The target is a type 11 methyltransferase.

Target sequence: MKVKSGIAEDLPYEDAEFDTVLMNGTPSYINDLGKSFDEAFRVLKPGGNILVVDVPAESSYGLLYRLAKSSDSWDDPYLKKIAPEHPYPVEFTKAAIWRTTEEKVNLLLQAGFVNLEFAQTLTRHPKYSDYLVEEPVTGFDRGDYVAIPARKP

Starting binder: MTKPEKRLEAVEKIFEAGVNFEIYEYDSDDDPPTKEELIELFALLVKLMKEKGVPPLAFSFILFSR

Backbone model:
Amino acid sequence: MKVKSGIAEDLPYEDAEFDTVLMNGTPSYINDLGKSFDEAFRVLKPGGNILVVDVPAESSYGLLYRLAKSSDSWDDPYLKKIAPEHPYPVEFTKAAIWRTTEEKVNLLLQAGFVNLEFAQTLTRHPKYSDYLVEEPVTGFDRGDYVAIPARKP
Amino acid sequence: MTKPEKRLEAVEKIFEAGVNFEIYEYDSDDDPPTKEELIELFALLVKLMKEKGVPPLAFSFILFSR
């Protein structure tokens, strides 16, 4: 395993070098996500796959983290009743660019990816999500975590 | 080790190195993961993130199989 410094919008690789690209949580911290998907598409071999894993803006987690951002803490008594026992530090949500699943789908399609699928987990009440990560189910209508596999033709 | 176990081990080593904004290259003699195997890896990724208590929201990870 090798480690390189770089940015997602300008990957330091040639065309068609990789079979698989995984983006785990990184979409929220990329300024030009469309360009990063264009770069992922470029470095993938034909028939390769991308997996995009993130917390969607429309999810319960996405809403709770944005509420914590507006309150500048998790200490609000109402948030403490409903938030996860171990929430992400508020600094991470303050730095994040929150995108909906639809926004990410549109950018993946614009980059040329096809055969988009959806898997979701953490579909239960967010306060209890630390105790059970259920087997993924199809869709993106309930999950606090959504994965989008897609293929380069 | 099986192909899914090798891929999970590689992801676990990245989480053990901590959260960073680095590009990780994973080379293997095994076939590339199928979409079904990627969904299985997704579930394991979420479990690891919950166990670590800090999400790796600032890294890109590139899987590379031969």

All structures and mutation effects described here are computational predictions, not measurements.

The first trial applies p.Leu41Phe, p.Leu63Ile and p.Ser65Pro to the starting binder, the initial template, and is expected to hurt. In the binder's second strand, Leu63 and Ser65 make backbone hydrogen bonds to target Thr20 and Asp19, while helical Leu41 grazes target Leu22. The mutant cannot be placed confidently. Proline may distort the strand, but its effect is not isolated here.

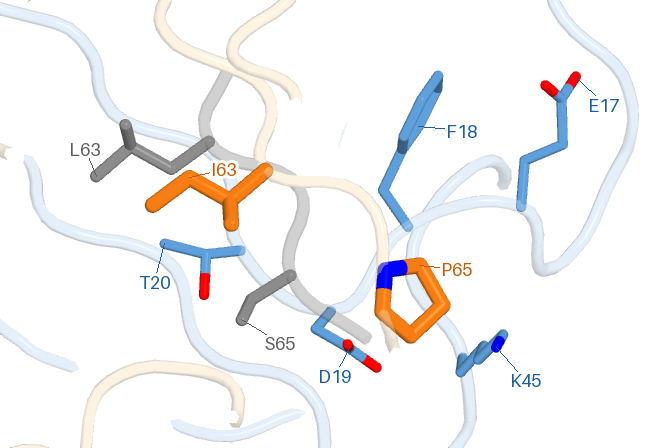
Mutations p.Leu63Ile and p.Ser65Pro, with old side chains gray, new ones orange, and target residues including Asp19 and Thr20 blue. Each close-up shows one of several predicted models, with close polar atoms joined by dashes; only those that persist from model to model count as bonds in the text.

Combining p.Ile14Leu with p.Phe59Ile is predicted to be harmless but no improvement, so the template stays. Binder position 14 loses its packing against target Met1, while position 59 still only brushes target Asn24 and Thr26. New contacts from binder Pro56 to target Tyr88 and Tyr145 may compensate.

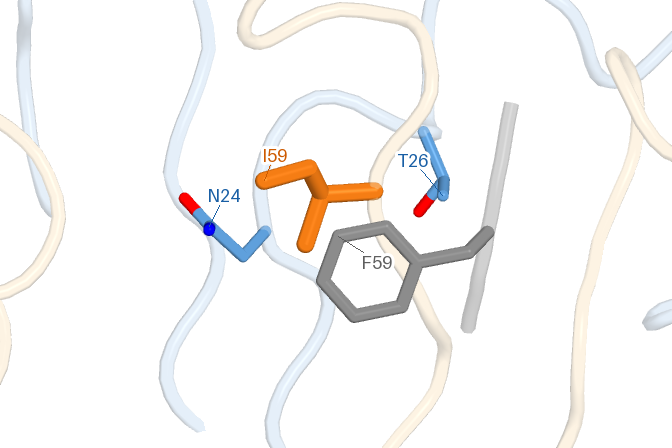
Mutation p.Phe59Ile beside target Asn24 and Thr26.

The pair p.Phe42Met and p.Lys50Ala is predicted to be harmful. From the binder's second helix, Phe42 nestles among target Val53, Ala119, Pro136 and Tyr145, and Lys50 forms a salt bridge with target Asp130. Losing either the ring or the charge could explain why no reliable complex emerges.

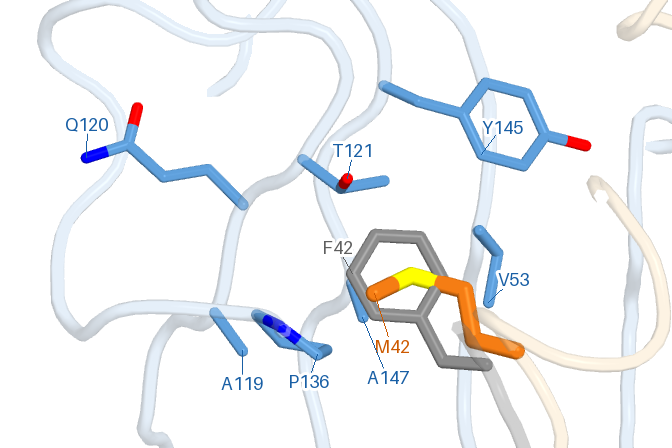
Mutation p.Phe42Met among target Val53, Ala119, Pro136 and Tyr145.

Little change is expected from p.Val46Ser, p.Lys50Arg and p.Leu57Pro, which are not kept. On the binder's second helix, Ser46 trades valine's broader packing for a hydrogen bond to target Thr121, and Arg50 bridges to target Glu134 instead of Asp130. Binder loop position 57 loses touch with target Tyr29. The new polar contacts may offset these losses.

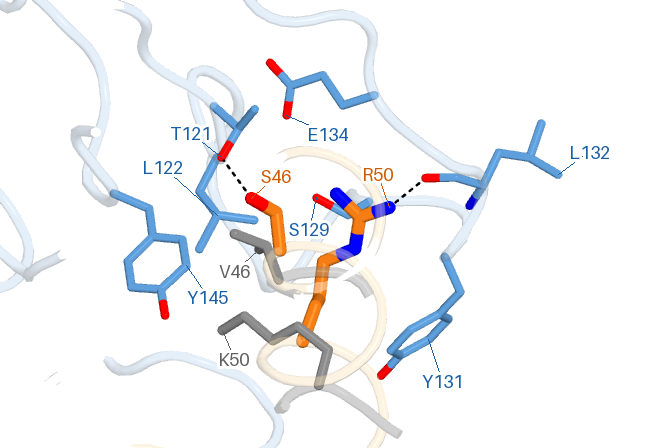
Mutations p.Lys50Arg and p.Val46Ser near target Thr121, Leu122 and Glu134.

Together, p.Phe21Glu and p.Lys47Trp are expected to hurt. Template Phe21, in a loop, skims target Tyr29 and Ile30, and helical Lys47 rests on target Val133. A charge near nonpolar groups or an oversized tryptophan could be responsible, but the mutant's placement is too uncertain to tell.

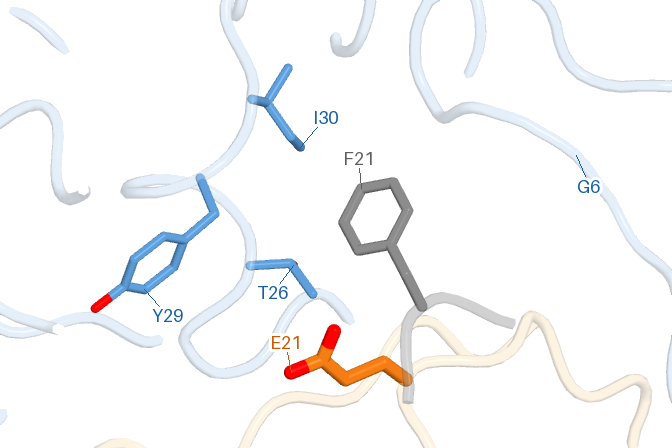
Mutation p.Phe21Glu near target Gly6, Thr26, Tyr29 and Ile30.

On its own, p.Ala43Ser is predicted to be neutral, leaving the template unchanged. Both side chains pack from the binder's second helix against target Pro136, suggesting that this contact accepts a small residue with or without a hydroxyl.

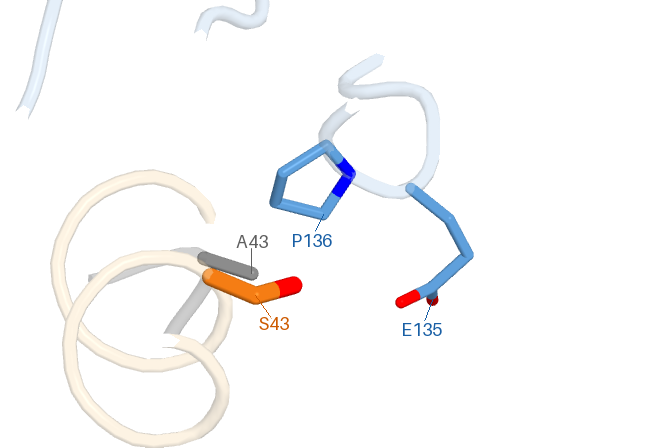
Mutation p.Ala43Ser beside target Glu135 and Pro136.

The trial of p.Ile23Leu, p.Lys35Asn and p.Pro55Lys is expected to help, and this design becomes the template. In the binder's first strand, Leu23 keeps the backbone pairing with target Lys4 and adds packing against Lys4 and Leu11. In the second helix, Asn35 replaces a salt bridge to target Glu117 with a hydrogen bond. Binder loop position 55 leaves target Tyr88 and Phe92 to bond with the His86 backbone. No single mutation can be credited.

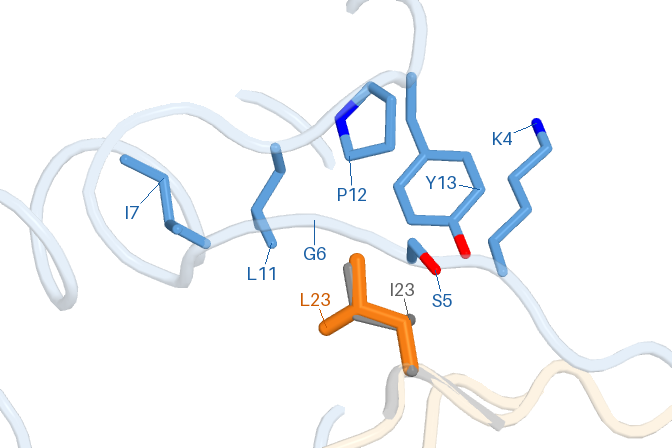
Mutation p.Ile23Leu with target Lys4, Leu11, Pro12 and Tyr13.

Considerable harm is predicted for p.Leu38Pro, p.Lys55Ile and p.Phe64Tyr. Template Leu38 packs against target Asn49, Leu51 and Pro149, binder Lys55 bonds to target His86, and binder Phe64 pairs with the backbone of target Asp19 and Thr20. The mutant has no dependable docking geometry. Proline disrupting the second helix is one plausible cause.

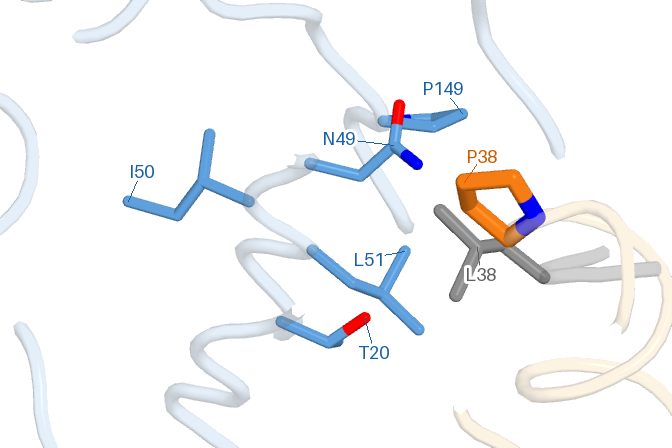
Mutation p.Leu38Pro near target Asn49, Leu51 and Pro149.

Introducing p.Leu38Arg and p.Arg66Ala is expected to hurt greatly, and the complex is again unresolved. Arginine puts a charge where binder Leu38 meets nonpolar target Leu51 and Pro149. Terminal binder Arg66 has a backbone hydrogen bond to target Asp19, which alanine could in principle retain, so position 38 is the likelier cause.

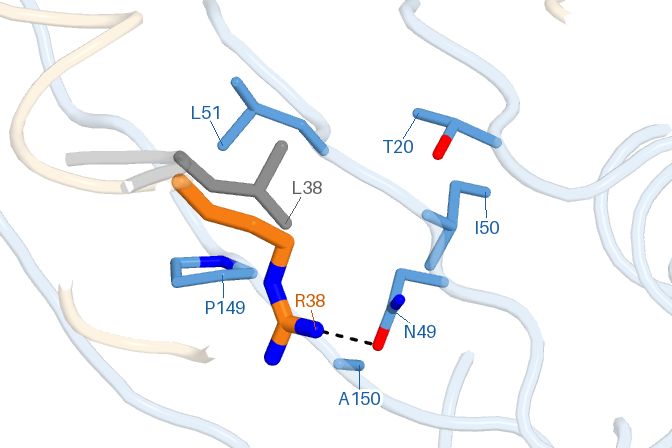
Mutation p.Leu38Arg near target Asn49, Leu51 and Pro149.

The single mutation p.Phe15Asn is predicted to be harmful. Phe15, in the binder's first helix, only grazes target Asn24, and asparagine makes no lasting contact. Elsewhere, hydrogen bonds to target Asn24 appear while some packing on target Met1, Lys4 and Tyr88 disappears. The contacts give no clear explanation, though the ring may support the binder's own fold.

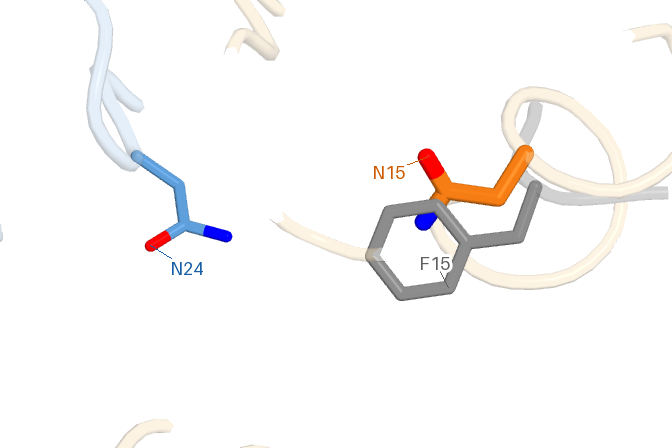
Mutation p.Phe15Asn with target Asn24.

With p.Leu23Glu, p.Lys50Tyr and p.Lys55Phe, neither help nor harm is expected, and the template stands. Binder Glu23 shifts its backbone pairing to target Lys2 and forms a salt bridge with Lys4, but approaches the like-charged Glu17. Binder Tyr50 gives up the bridge to target Asp130, and Phe55 exchanges target His86 for Leu122 and Tyr145. Gains and losses seem to cancel.

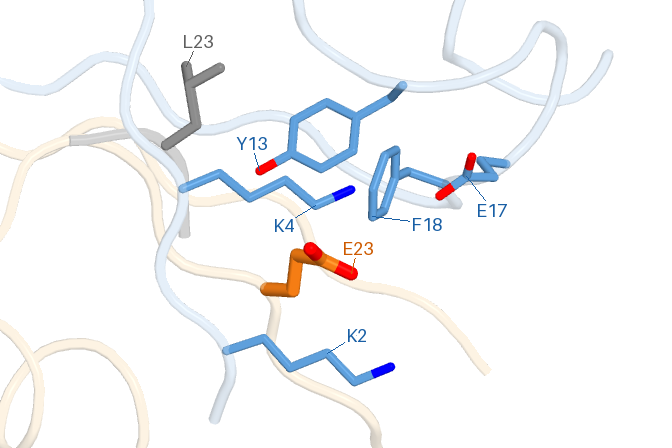
Mutation p.Leu23Glu near target Lys2, Lys4 and Glu17, with the old binder overlaid on the new pose.

The pair p.Phe15Tyr and p.Leu57Gly is predicted to be very helpful, and both enter the template. Direct contacts do not explain this: neither new residue steadily touches the target, and binder positions 56 and 57 lose their packing on target Tyr88. Tyrosine preserves an aromatic ring and glycine may relax the loop, but their contributions cannot be separated.

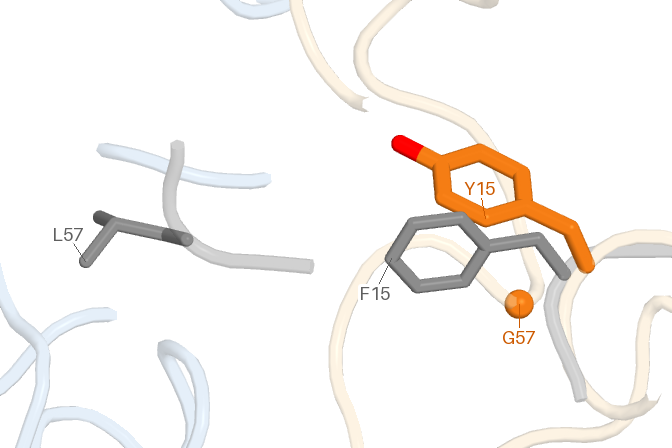
Mutations p.Leu57Gly and p.Phe15Tyr, with the old binder overlaid on the new pose.

Tried alone, p.Ser65Pro is expected to hurt badly. Binder Pro65 still packs against target Phe18 and even gains a backbone hydrogen bond to target Lys45, so its contacts do not account for the damage. Proline's constrained backbone and missing amide hydrogen probably suit this strand poorly, consistent with the first trial.

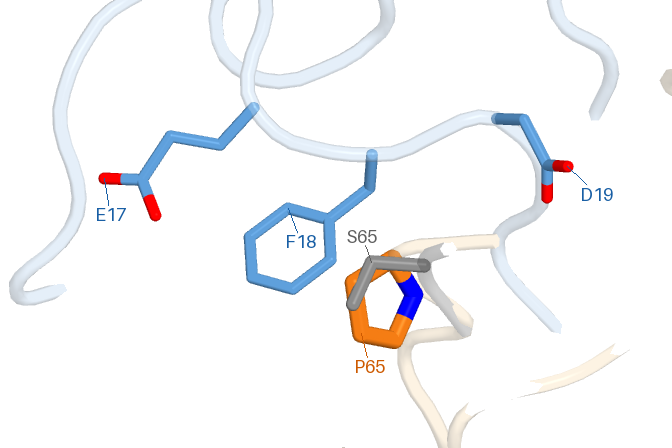
Mutation p.Ser65Pro beside target Glu17, Phe18 and Asp19.

The combination of p.Leu38Val, p.Val54Phe and p.Ser60Tyr is predicted to be very harmful. The binder's shorter Val38 no longer reaches target Pro149, and its loop residue Phe54 gains only a glancing contact with target Tyr145. Binder Tyr60 packs on target Gly25 and Thr26 but loses serine's backbone bonds to Asn24 and Thr26. Both poorer helix packing and lost strand pairing may contribute.

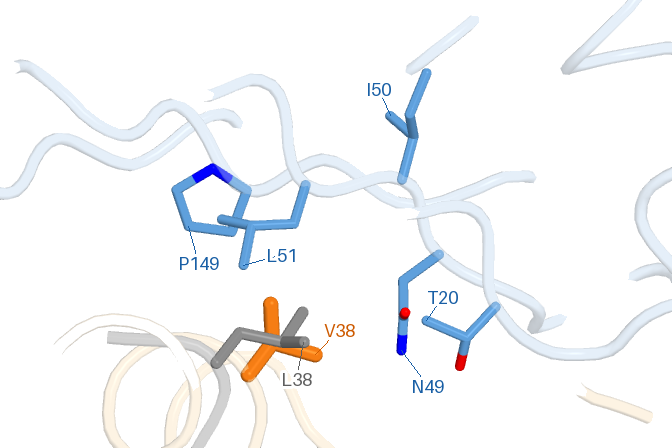
Mutation p.Leu38Val near target Asn49, Leu51 and Pro149.

By itself, p.Leu45Lys is expected to hurt severely. Like leucine, the lysine packs from the binder's second helix against target Asn24, and it adds a hydrogen bond to target Tyr145. That bond probably cannot repay the cost of removing water from a charged group in largely nonpolar surroundings.

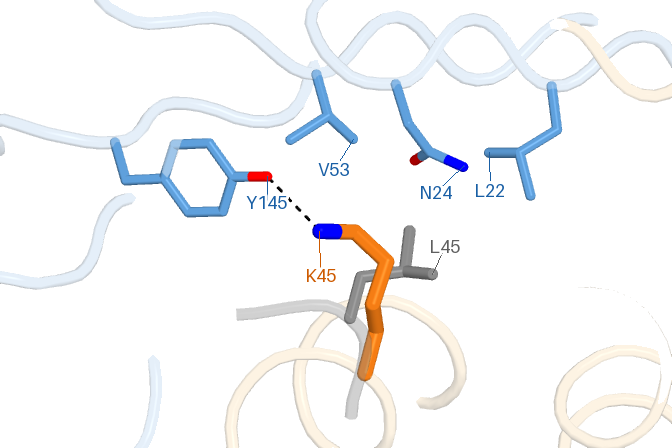
Mutation p.Leu45Lys among target Leu22, Asn24, Val53 and Tyr145.

Mutations p.Glu25Lys and p.Ser60Asp are predicted to make little difference and are not adopted. Binder Lys25 gains a salt bridge to target Glu17 but loses the backbone pairing with target Lys2. Binder Asp60 retains serine's backbone bonds and adds a hydrogen bond to target Asn24, perhaps balancing that loss.

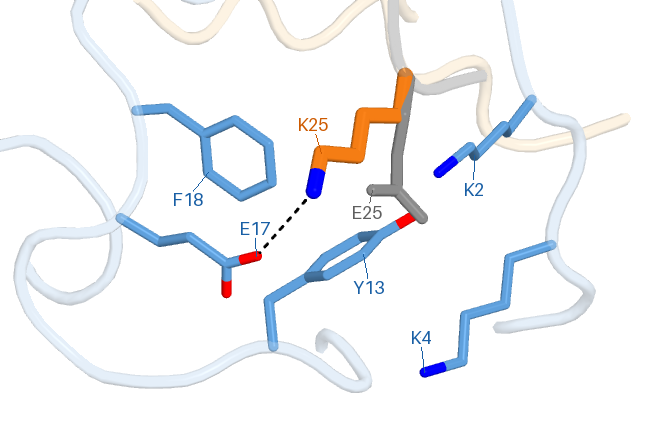
Mutation p.Glu25Lys near target Lys2, Glu17 and Phe18.

Harm is predicted from p.Pro33Leu with p.Lys55Leu. Binder position 33 keeps its backbone bond to target Asn49, and position 55, without a steady partner in this template, gains packing on target Leu122 and Tyr145. These contacts leave the result unexplained, although removing proline may loosen its loop.

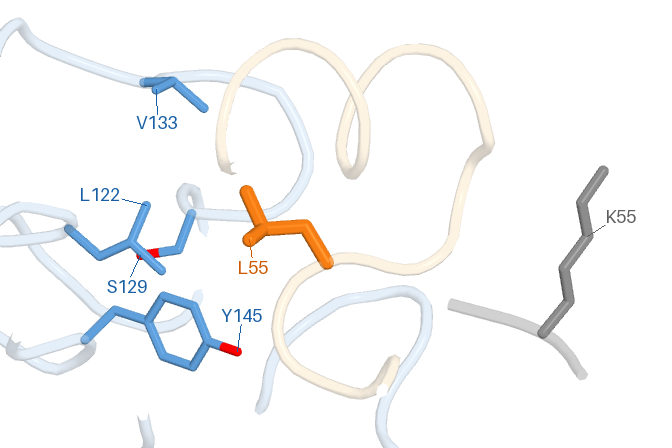
Mutation p.Lys55Leu near target Leu122 and Tyr145, with the old binder overlaid on the new pose.

The mutation p.Leu45Ile is expected to help greatly and is carried into the template. Binder position 45 now packs against target Leu22 instead of Asn24, and binder Ala58 gains a backbone bond to target Tyr88. Isoleucine branches closer to the backbone than leucine, which may fit this nonpolar spot better. A preference for nonpolar packing would also explain the lysine result.

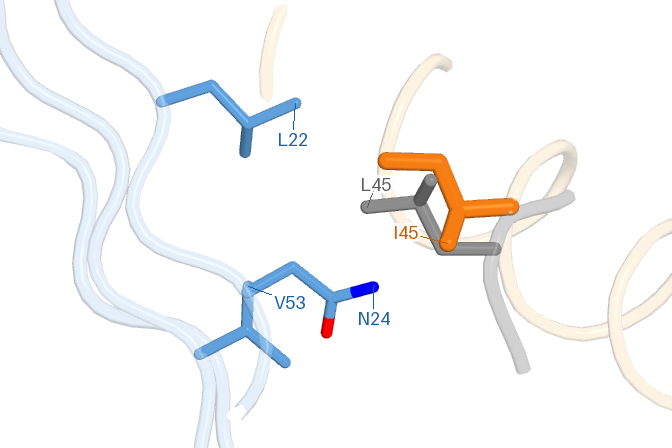
Mutation p.Leu45Ile with target Leu22, Asn24 and Val53.

The best design overall carries p.Phe15Tyr, p.Ile23Leu, p.Lys35Asn, p.Leu45Ile, p.Pro55Lys and p.Leu57Gly. It is predicted to be far better than the starting binder, with a confidently modelled interface.

Final sequence: MTKPEKRLEAVEKIYEAGVNFELYEYDSDDDPPTNEELIELFALIVKLMKEKGVKPGAFSFILFSR

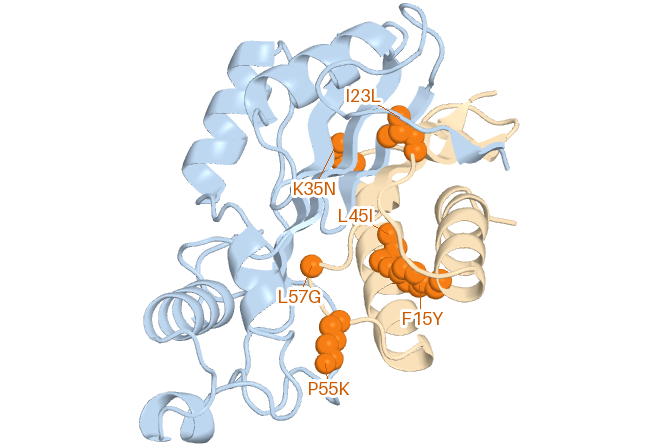
The final complex, with the target pale blue, the binder pale orange and side chains that differ from the start as orange spheres.

For this target, the predictions favor a binder that combines strand pairing with a nonpolar helical face. Binder Leu23 and Glu25 pair with the backbone of target Lys4 and Lys2, while binder Ser60, Ile62 and Phe64 pair along target Asp19 to Asn24. On the helix, the clearest preference is for isoleucine at 45, against target Leu22. Combined mutations also suggest keeping leucine at 38, against target Leu51 and Pro149, and phenylalanine at 42, among target Val53, Pro136 and Tyr145. An aromatic residue is favored at binder position 15, and possibly glycine at 57, whereas positions 43 and 46 appear to tolerate serine.

The predictions disfavor proline at binder position 65, lysine at 45 and asparagine at 15, and every combination replacing Leu38 fares much worse. An added hydrogen bond appears to be worth little if the new residue suits neither its backbone nor its surroundings.